Target, cytochrome b-c1 complex subunit 6: MAGEEPVDVMPQIREECKPKCADSFQKYEACVQRVAAKGVGACDGQYFDFLHCIDKCSVPKIFKHLK

Starting antibody Fv: VH: EVQLEESGGGLVTPGGSLRLSCAASGYTFSTYNMSWVRQTPEKRLEWVAFIDYLGIFKSYPDTVKGRFTISRDDAKNTLYLQMSSLQSEDTAMYYCTRNLLGFFDYWGRGTTLTVSS VL: QAVVTQESALTTSPGETVTLTCRSSTGAVTDDNWANWVQEKPDHLFTGLIGATSERMAGVPVRFSGSLIGGKAALTITGAQTEDEAIYFCALQIGRLWVFGGGTKLTVL

Folding the sequences together gives this model.
Amino acid sequence: MAGEEPVDVMPQIREECKPKCADSFQKYEACVQRVAAKGVGACDGQYFDFLHCIDKCSVPKIFKHLK
Amino acid sequence: EVQLEESGGGLVTPGGSLRLSCAASGYTFSTYNMSWVRQTPEKRLEWVAFIDYLGIFKSYPDTVKGRFTISRDDAKNTLYLQMSSLQSEDTAMYYCTRNLLGFFDYWGRGTTLTVSS
Amino acid sequence: QAVVTQESALTTSPGETVTLTCRSSTGAVTDDNWANWVQEKPDHLFTGLIGATSERMAGVPVRFSGSLIGGKAALTITGAQTEDEAIYFCALQIGRLWVFGGGTKLTVL
Repeated sequence: MAGEEPVDVMPQIREECKPKCADSFQKYEACVQRVAAKGVGACDGQYFDFLHCIDKCSVPKIFKHLK
Repeated sequence: EVQLEESGGGLVTPGGSLRLSCAASGYTFSTYNMSWVRQTPEKRLEWVAFIDYLGIFKSYPDTVKGRFTISRDDAKNTLYLQMSSLQSEDTAMYYCTRNLLGFFDYWGRGTTLTVSS
Repeated sequence: QAVVTQESALTTSPGETVTLTCRSSTGAVTDDNWANWVQEKPDHLFTGLIGATSERMAGVPVRFSGSLIGGKAALTITGAQTEDEAIYFCALQIGRLWVFGGGTKLTVL
């Protein structure tokens, strides 16, 4: 069966990948807490690392669905 | 069927501003990262902006940083590129693209920006 | 700024195998660069072929394959067809930026 189903599977795939990216997510959350406590700073780098980890985990899962 | 349709291009004088729009359909827009890519008159492709699916992370090459701003409105399934301080080097065909997992998989037909006195 | 370099032009014949390459000025290309291959046909028709180094999009013919060879990303067309005559661009993610190569014009005679 070629192509995607009508239902978008990306949210489910990303949820499945979160446990594999716990380290980068914890670093992002720690940054968010630090910024909230100090009132200054940004967490763009930590967020990018988490996003990148999720995307890397998602590749084999999404291409299963596209075949 | 995934479709991306750019609009808002035109003729602008140096120093001017313009906003491009990209209407997306045929997929769940809010779950995909998006990019703007331009093709210069010399036929070179240049990536000019990226936005993640949550709209939290945005990135730009140094050539446009500070002058271009990417944004998205997931309720309207629309991607935007706000351009300011335009120069002749910004003359190009501008494409919106879906950027999923290292793919520029779907491309629009492009909208032309010409920056000329 | 990182530079991504491709052959400017290649010529092949129907049925032949041809490999296009994509190198980075910052070092060897790895899976972390998320190599992308995009085909441009007239009139400004851009189609994604390969992403994440080797993952083929749905509907892309199996004769197109992506790999890493000798520190470069590579697009191999096994059994080239006349309709494969096009311009092929690669893109690499380097840091938080995407960088396109200059494109390879493939002629199929």

All structures and outcomes described here came from computation, and none was measured in an experiment. Numbering runs sequentially along each chain; antibody residues are marked heavy or light, and unmarked residues belong to the target.

The site was largely helical, with aromatic Y47 and F48, a nonpolar group comprising V59, I62 and F63, and L51, H52, D55 and K56 between them. M10, P11 and R14 contributed from an earlier helix. At the start, heavy CDR-H2 covered the aromatic pair, CDR-H3 lay against D55 and the nonpolar group, and light D32 formed a salt bridge with K56.

## Heavy position 33

Swapping N to H at heavy position 33, in CDR-H1, gave a variant expected to be a much stronger binder. Asparagine had only grazed D55, whereas histidine hydrogen-bonded to it and packed against L51. The imidazole ring probably suited this spot because it offered both a donor for the carboxylate and a flat face for the leucine. This variant became the working design.

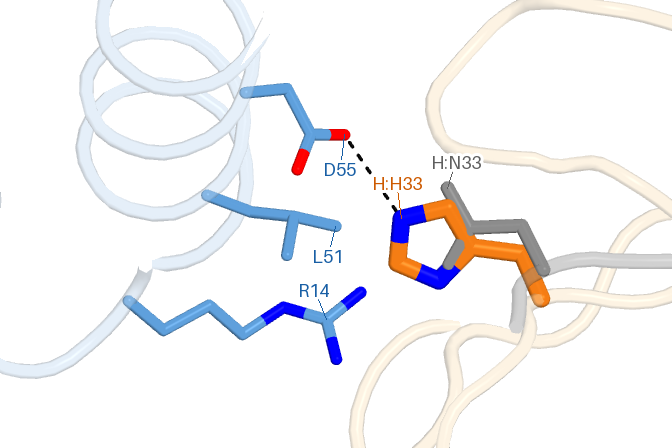
N to H at heavy 33 beside R14, L51 and D55, with the old side chain gray, the new one orange and target residues blue. Only one of the repeated predictions is pictured each time, with dashes for its possible hydrogen bonds; a bond that most other predictions lack is treated as absent in the text.

## Light positions 34, 53 and 93

Three light-chain swaps, W to F at position 34, T to A at 53 and Q to L at 93, ranked worse together and were discarded. The smaller ring at light 34 kept H52, D55 and K56 but lost V59. Light L93 packed on F48, which glutamine had merely brushed, light D32 gained a backbone hydrogen bond to H52, and light 53 had no stable contact either way. Reduced cover on V59 may have contributed, but no swap was isolated.

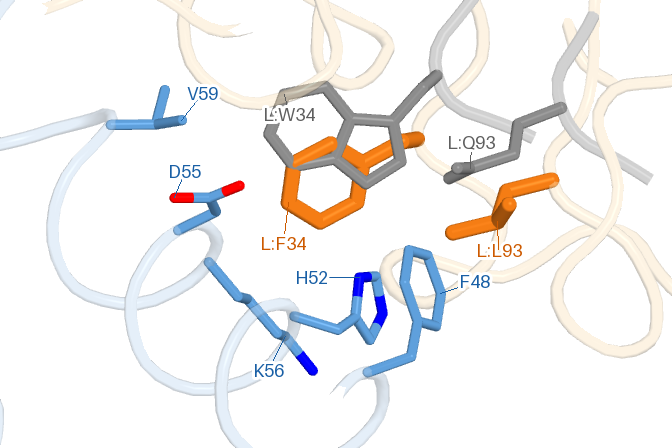
W to F at light 34 and Q to L at light 93, with F48, H52, D55, K56 and V59.

## Heavy 54 with light 56 and 95

Predicted affinity fell with L to I at heavy position 54, R to D at light 56 and G to A at light 95. All three were peripheral: the first two still skimmed Y47 and F63, respectively, and the third lost a faint contact with F48. Elsewhere, heavy D52 stopped packing on Y47, while heavy F50 gained L51 and light Q93 gained F48. These mixed shifts offered no clear explanation, and the swaps were dropped.

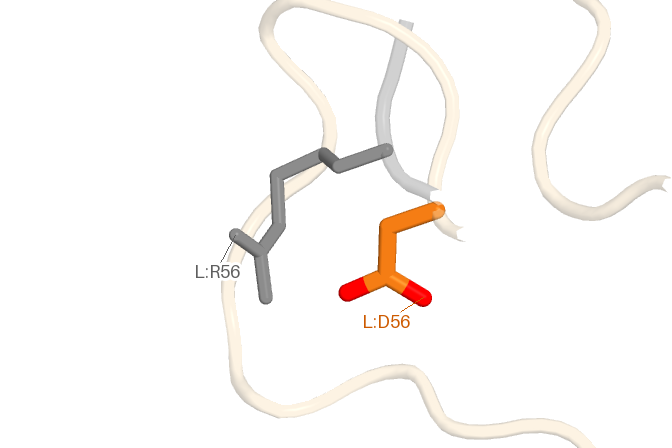
R to D at light 56, with no target residue near enough to be drawn.

## Heavy position 57

The modelled interface deteriorated sharply after F to T at heavy position 57, in CDR-H2. Phenylalanine had spanned D44, Y47 and F48, but threonine reached only F48. Heavy D52 also lost its hydrogen bond and packing with Y47. The likely cost was that the aromatic patch lost cover and nothing moved in to replace it, so the phenylalanine stayed.

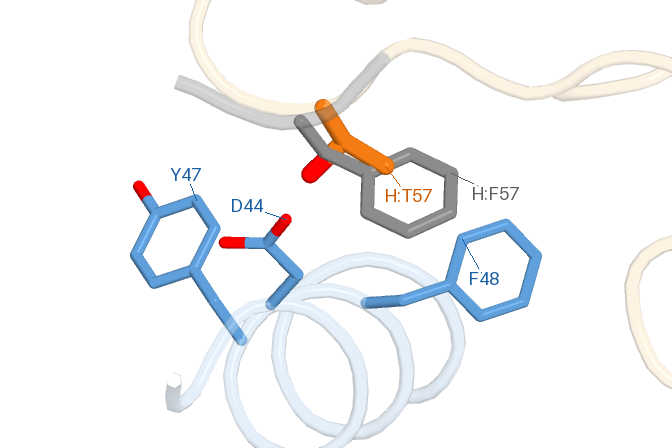
F to T at heavy 57, shown against D44, Y47 and F48.

## Heavy positions 56, 57 and 101

A variant with I to S at heavy position 56, F to S at heavy 57 and L to E at heavy 101 scored far below the working design. Both serines touched Y47, but heavy 57 no longer reached D44 or F48. In CDR-H3, the glutamate kept leucine's packing partners and formed a salt bridge with R14, yet placed its negative charge close to D55. That repulsion and the thinner aromatic cover plausibly outweighed the gains, which included a salt bridge from heavy R98 to E5. None of the swaps was kept.

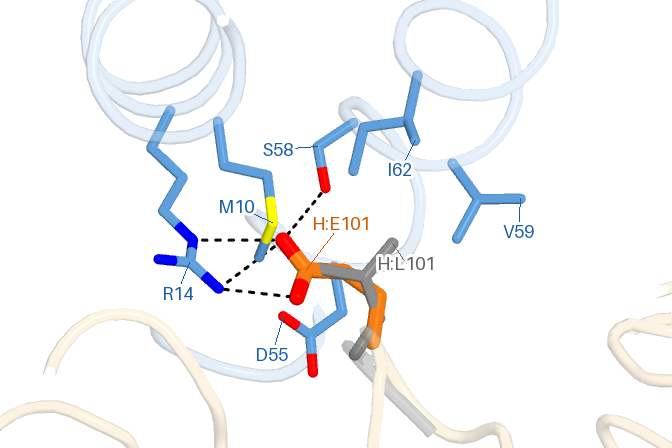
L to E at heavy 101 among M10, R14, D55, S58, V59 and I62.

## Heavy position 54

On its own, L to F at heavy position 54 ranked worse and was set aside. Both side chains lay at the edge of Y47 and made little contact with it. The larger ring thus added no packing, but the contacts did not explain the decline.

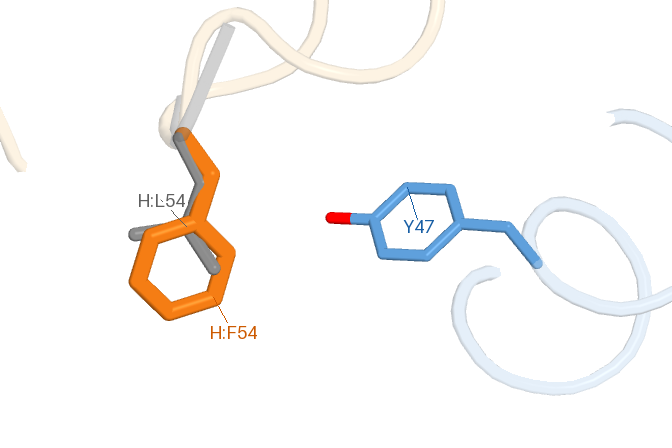
L to F at heavy 54, near Y47.

## Heavy positions 28, 101 and 103

With T to I at heavy position 28, L to R at heavy 101 and F to V at heavy 103, predicted affinity fell steeply. The modelled pose shifted, and arginine formed a salt bridge with D55, hydrogen-bonded to H52 and packed on F48, while giving up S58, V59 and I62. Heavy V103 still met F63, but heavy I28 lost threonine's packing on V7. A favorable charge pair apparently could not repay the lost nonpolar contacts, although the swaps were not separated. The variant was rejected.

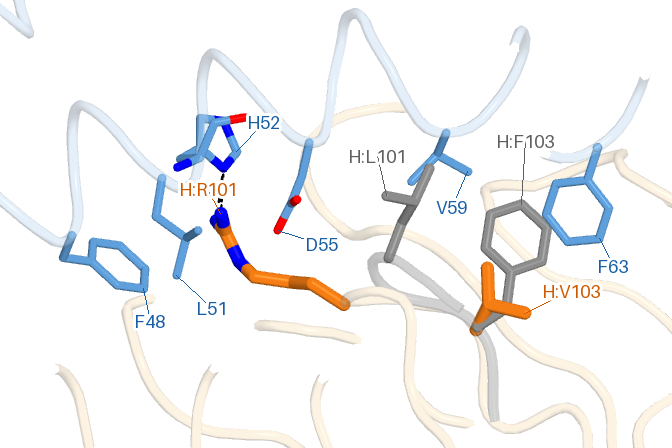
L to R at heavy 101 and F to V at heavy 103, with the old binder laid onto the new pose beside F48, H52, D55, V59 and F63.

## Heavy 53 with light 55 and 56

Combining Y to S at heavy position 53, E to V at light 55 and R to Y at light 56 produced a much weaker predicted binder, which was not retained. Tyrosine at heavy 53 had packed on R14 and L51, and serine held neither. Light V55 kept F63 but lost V59, light Y56 found no lasting partner, and heavy H33 slipped off L51. The shorter side chains probably left too much of the target uncovered.

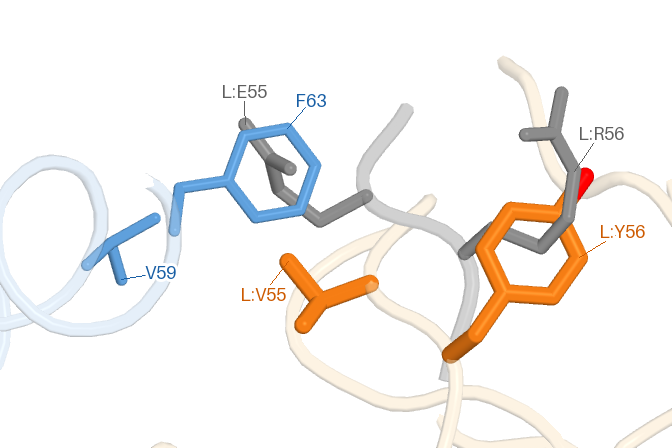
E to V at light 55 and R to Y at light 56, with V59 and F63.

## Heavy positions 31, 53 and 57

The ranking was essentially unchanged by T to D at heavy position 31, Y to F at heavy 53 and F to G at heavy 57, so the working design stood. Aspartate preserved the backbone hydrogen bond to R14 and exchanged V7 for M10, though it sat near the like-charged D8. Heavy F53 kept R14 but lost L51. Glycine nearly abandoned Y47 and F48, but heavy F50 and heavy S59 now packed on F48, and heavy F50 also on L51. This replacement cover may explain why losing the ring was tolerated here, unlike with threonine or serine.

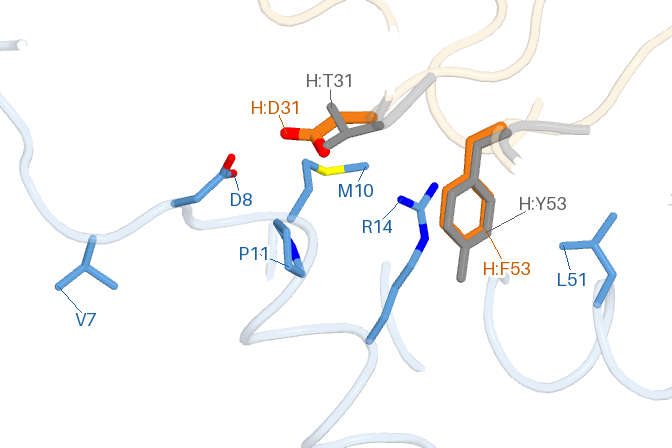
T to D at heavy 31 and Y to F at heavy 53, with V7, D8, M10, P11, R14 and L51.

## Heavy position 32

Y to R at heavy position 32 scored level with the working design and was not adopted. Arginine packed on M10, whereas tyrosine had by then only grazed P6, and light R96 gained a salt bridge with D44. However, heavy L101 traded S58 and V59 for H52, and light E55 also left V59. Gains and losses seem to have cancelled.

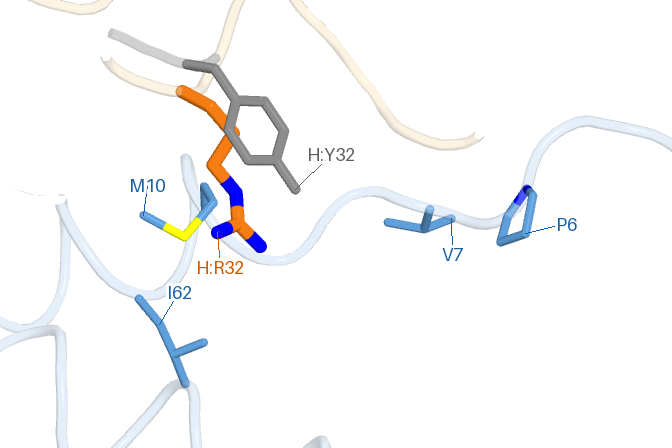
Y to R at heavy 32, with P6, V7, M10 and I62.

## Heavy 102 and 103 with light 34

The modelled interface improved with G to Q at heavy position 102, F to I at heavy 103 and W to F at light 34. Where glycine had made no stable contact, glutamine packed on D55 and hydrogen-bonded to it, giving the carboxylate another neutral partner. Heavy I103 maintained the contact with F63, which light M57 now shared, and light F34 this time kept all four of tryptophan's partners, including V59. Light D32 also gained a backbone hydrogen bond to H52. The bond to D55 was a plausible contributor, but credit belonged to the set, and all three swaps entered the working design.

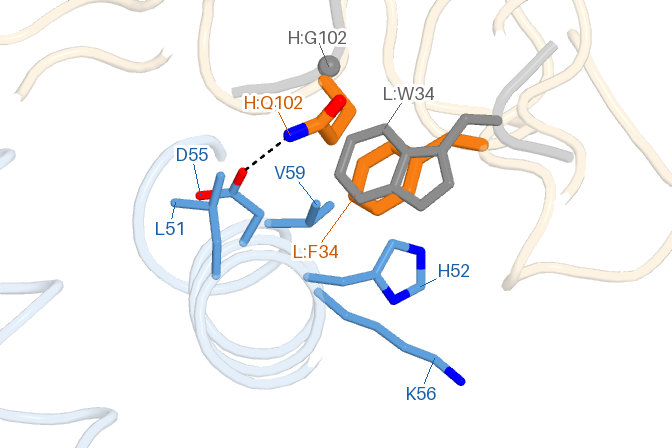
W to F at light 34 and G to Q at heavy 102, with L51, H52, D55, K56 and V59.

## Heavy 102 with light 55 and 56

Predicted affinity held steady after Q to K at heavy position 102, E to M at light 55 and R to M at light 56. Lysine still packed on D55 but hydrogen-bonded to H52 instead, forming no salt bridge. The methionines reproduced the earlier contacts, light 55 on V59 and F63 and light 56 marginally on F63, suggesting that charge was not essential at either position. The swaps were not carried forward.

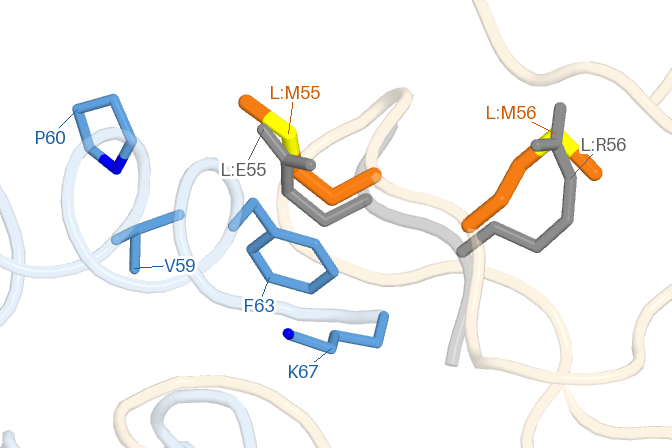
E to M at light 55 and R to M at light 56, with V59, P60, F63 and K67.

## Heavy positions 31, 52 and 53

The variant bearing T to S at heavy position 31, D to H at heavy 52 and Y to W at heavy 53 ranked far worse and was abandoned. Histidine at heavy 52 packed on L51 but lost aspartate's hydrogen bond and packing with Y47, while heavy H33 lost L51. Heavy S31 touched V7 but lacked the backbone bond to R14, although heavy W53 still lay against that arginine. Losing two hydrogen bonds together was a likely cause.

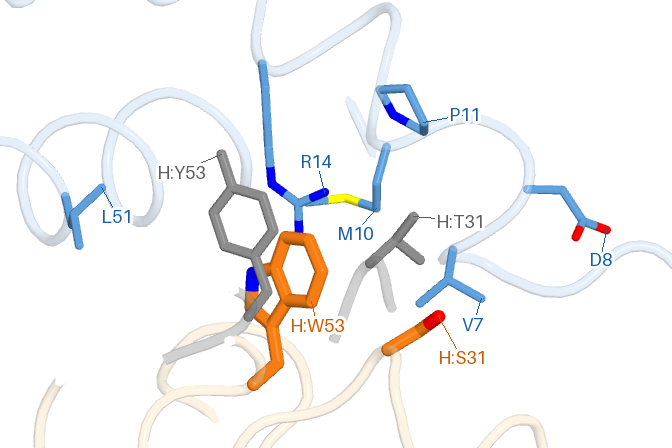
T to S at heavy 31 and Y to W at heavy 53, with V7, D8, M10, P11, R14 and L51.

## Heavy position 56

I to F at heavy position 56 left the ranking about where it was. Both residues packed on Y47 alone, so an aromatic ring seemed to offer nothing beyond the branched aliphatic chain. Isoleucine remained.

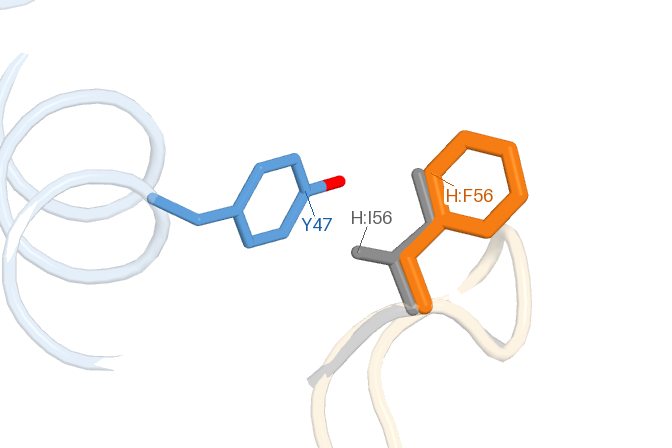
I to F at heavy 56, against Y47.

## Heavy position 31

The swap of T to Y at heavy position 31 was expected to bind about as well as the working design, and was not taken up. Tyrosine kept the backbone hydrogen bond to R14 and added packing on V7, M10 and P11. Extra contact at this edge of the site apparently counted for little.

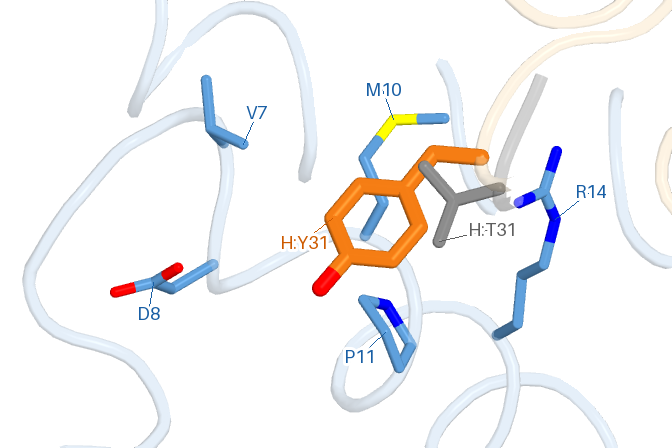
T to Y at heavy 31, with V7, D8, M10, P11 and R14.

## Heavy 101 with light 93 and 96

Predicted affinity rose with L to F at heavy position 101, Q to L at light 93 and R to P at light 96. Phenylalanine retained M10, D55, S58, V59 and I62 and also reached R14, probably filling the space between the helices more fully without adding charge. In CDR-L3, light L93 gave up a hydrogen bond to H52 and light P96 lost G45, but both presented nonpolar surfaces to F48. Heavy I103 took up the contact with V59 that light F34 lost. The swaps, whose separate effects were unresolved, all joined the working design.

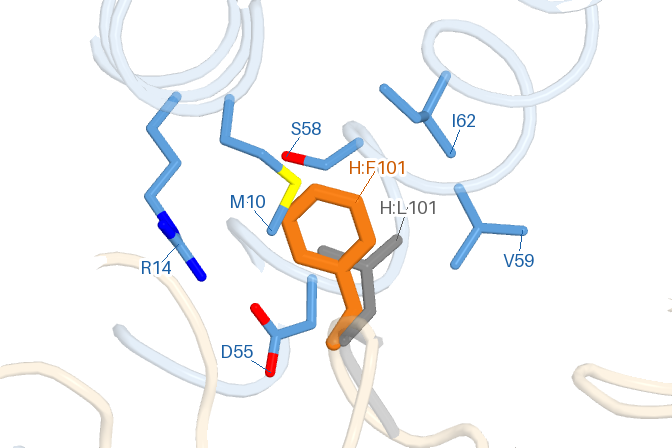
L to F at heavy 101, surrounded by M10, R14, D55, S58, V59 and I62.

## Heavy positions 54, 56 and 100

Three heavy-chain swaps, L to I at position 54, I to T at 56 and L to M at 100, scored about the same as the working design and were left out. Heavy 54 remained peripheral, and heavy T56 loosened its contact with Y47. Methionine added I62 to leucine's contacts with M10 and F63, perhaps offsetting that loss.

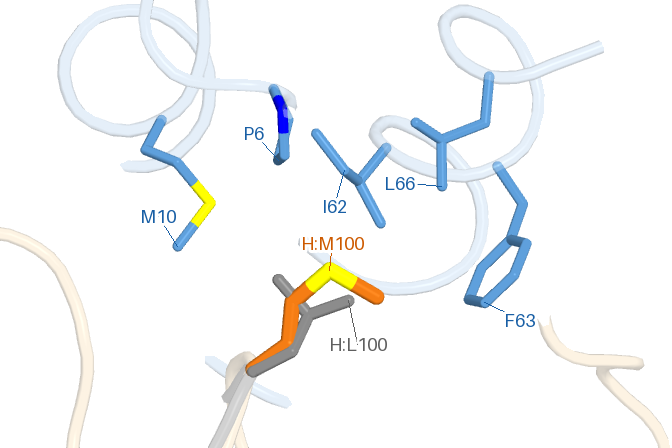
L to M at heavy 100, with P6, M10, I62, F63 and L66.

## The resulting design

The best design carried heavy H33, F101, Q102 and I103 together with light F34, L93 and P96. It ranked far better than the start, and its interface was predicted with confidence.

Final antibody Fv: VH: EVQLEESGGGLVTPGGSLRLSCAASGYTFSTYHMSWVRQTPEKRLEWVAFIDYLGIFKSYPDTVKGRFTISRDDAKNTLYLQMSSLQSEDTAMYYCTRNLFQIFDYWGRGTTLTVSS VL: QAVVTQESALTTSPGETVTLTCRSSTGAVTDDNFANWVQEKPDHLFTGLIGATSERMAGVPVRFSGSLIGGKAALTITGAQTEDEAIYFCALLIGPLWVFGGGTKLTVL

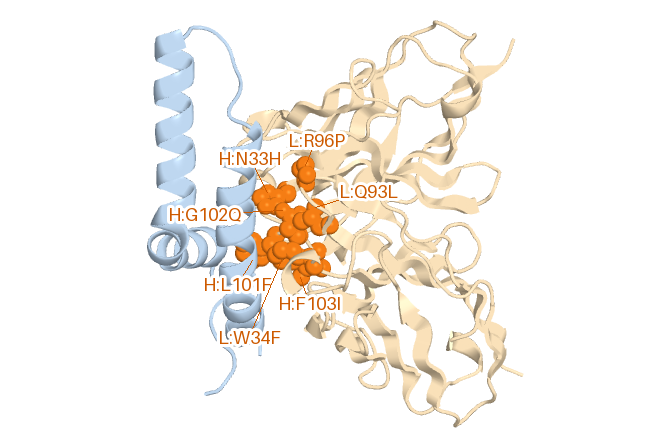
The whole final complex, with the target pale blue, the binder pale orange and side chains that differ from the start as orange spheres.

The predictions favored hydrogen-bond donors around D55, set within broad nonpolar packing. Histidine at heavy 33 was the only improvement isolated to one swap, and glutamine at heavy 102 supplied a second donor. A large uncharged side chain suited heavy 101, with nonpolar residues at heavy 100 and 103 covering M10, V59 and F63. Y47 and F48 were well served by aspartate at heavy 52, phenylalanine at heavy 57 and nonpolar residues at light 93 and 96. A ring at heavy 53 and the backbone at heavy 31 held R14, while light D32 and light F34 engaged H52 and K56.

The predictions argued against shrinking heavy 57 without replacement cover, and against phenylalanine at heavy 54. Variants with a charge at heavy 101, serine at heavy 53 or histidine at heavy 52 also ranked far worse, though each carried other swaps. Larger rings at heavy 31 and 56 brought no predicted benefit.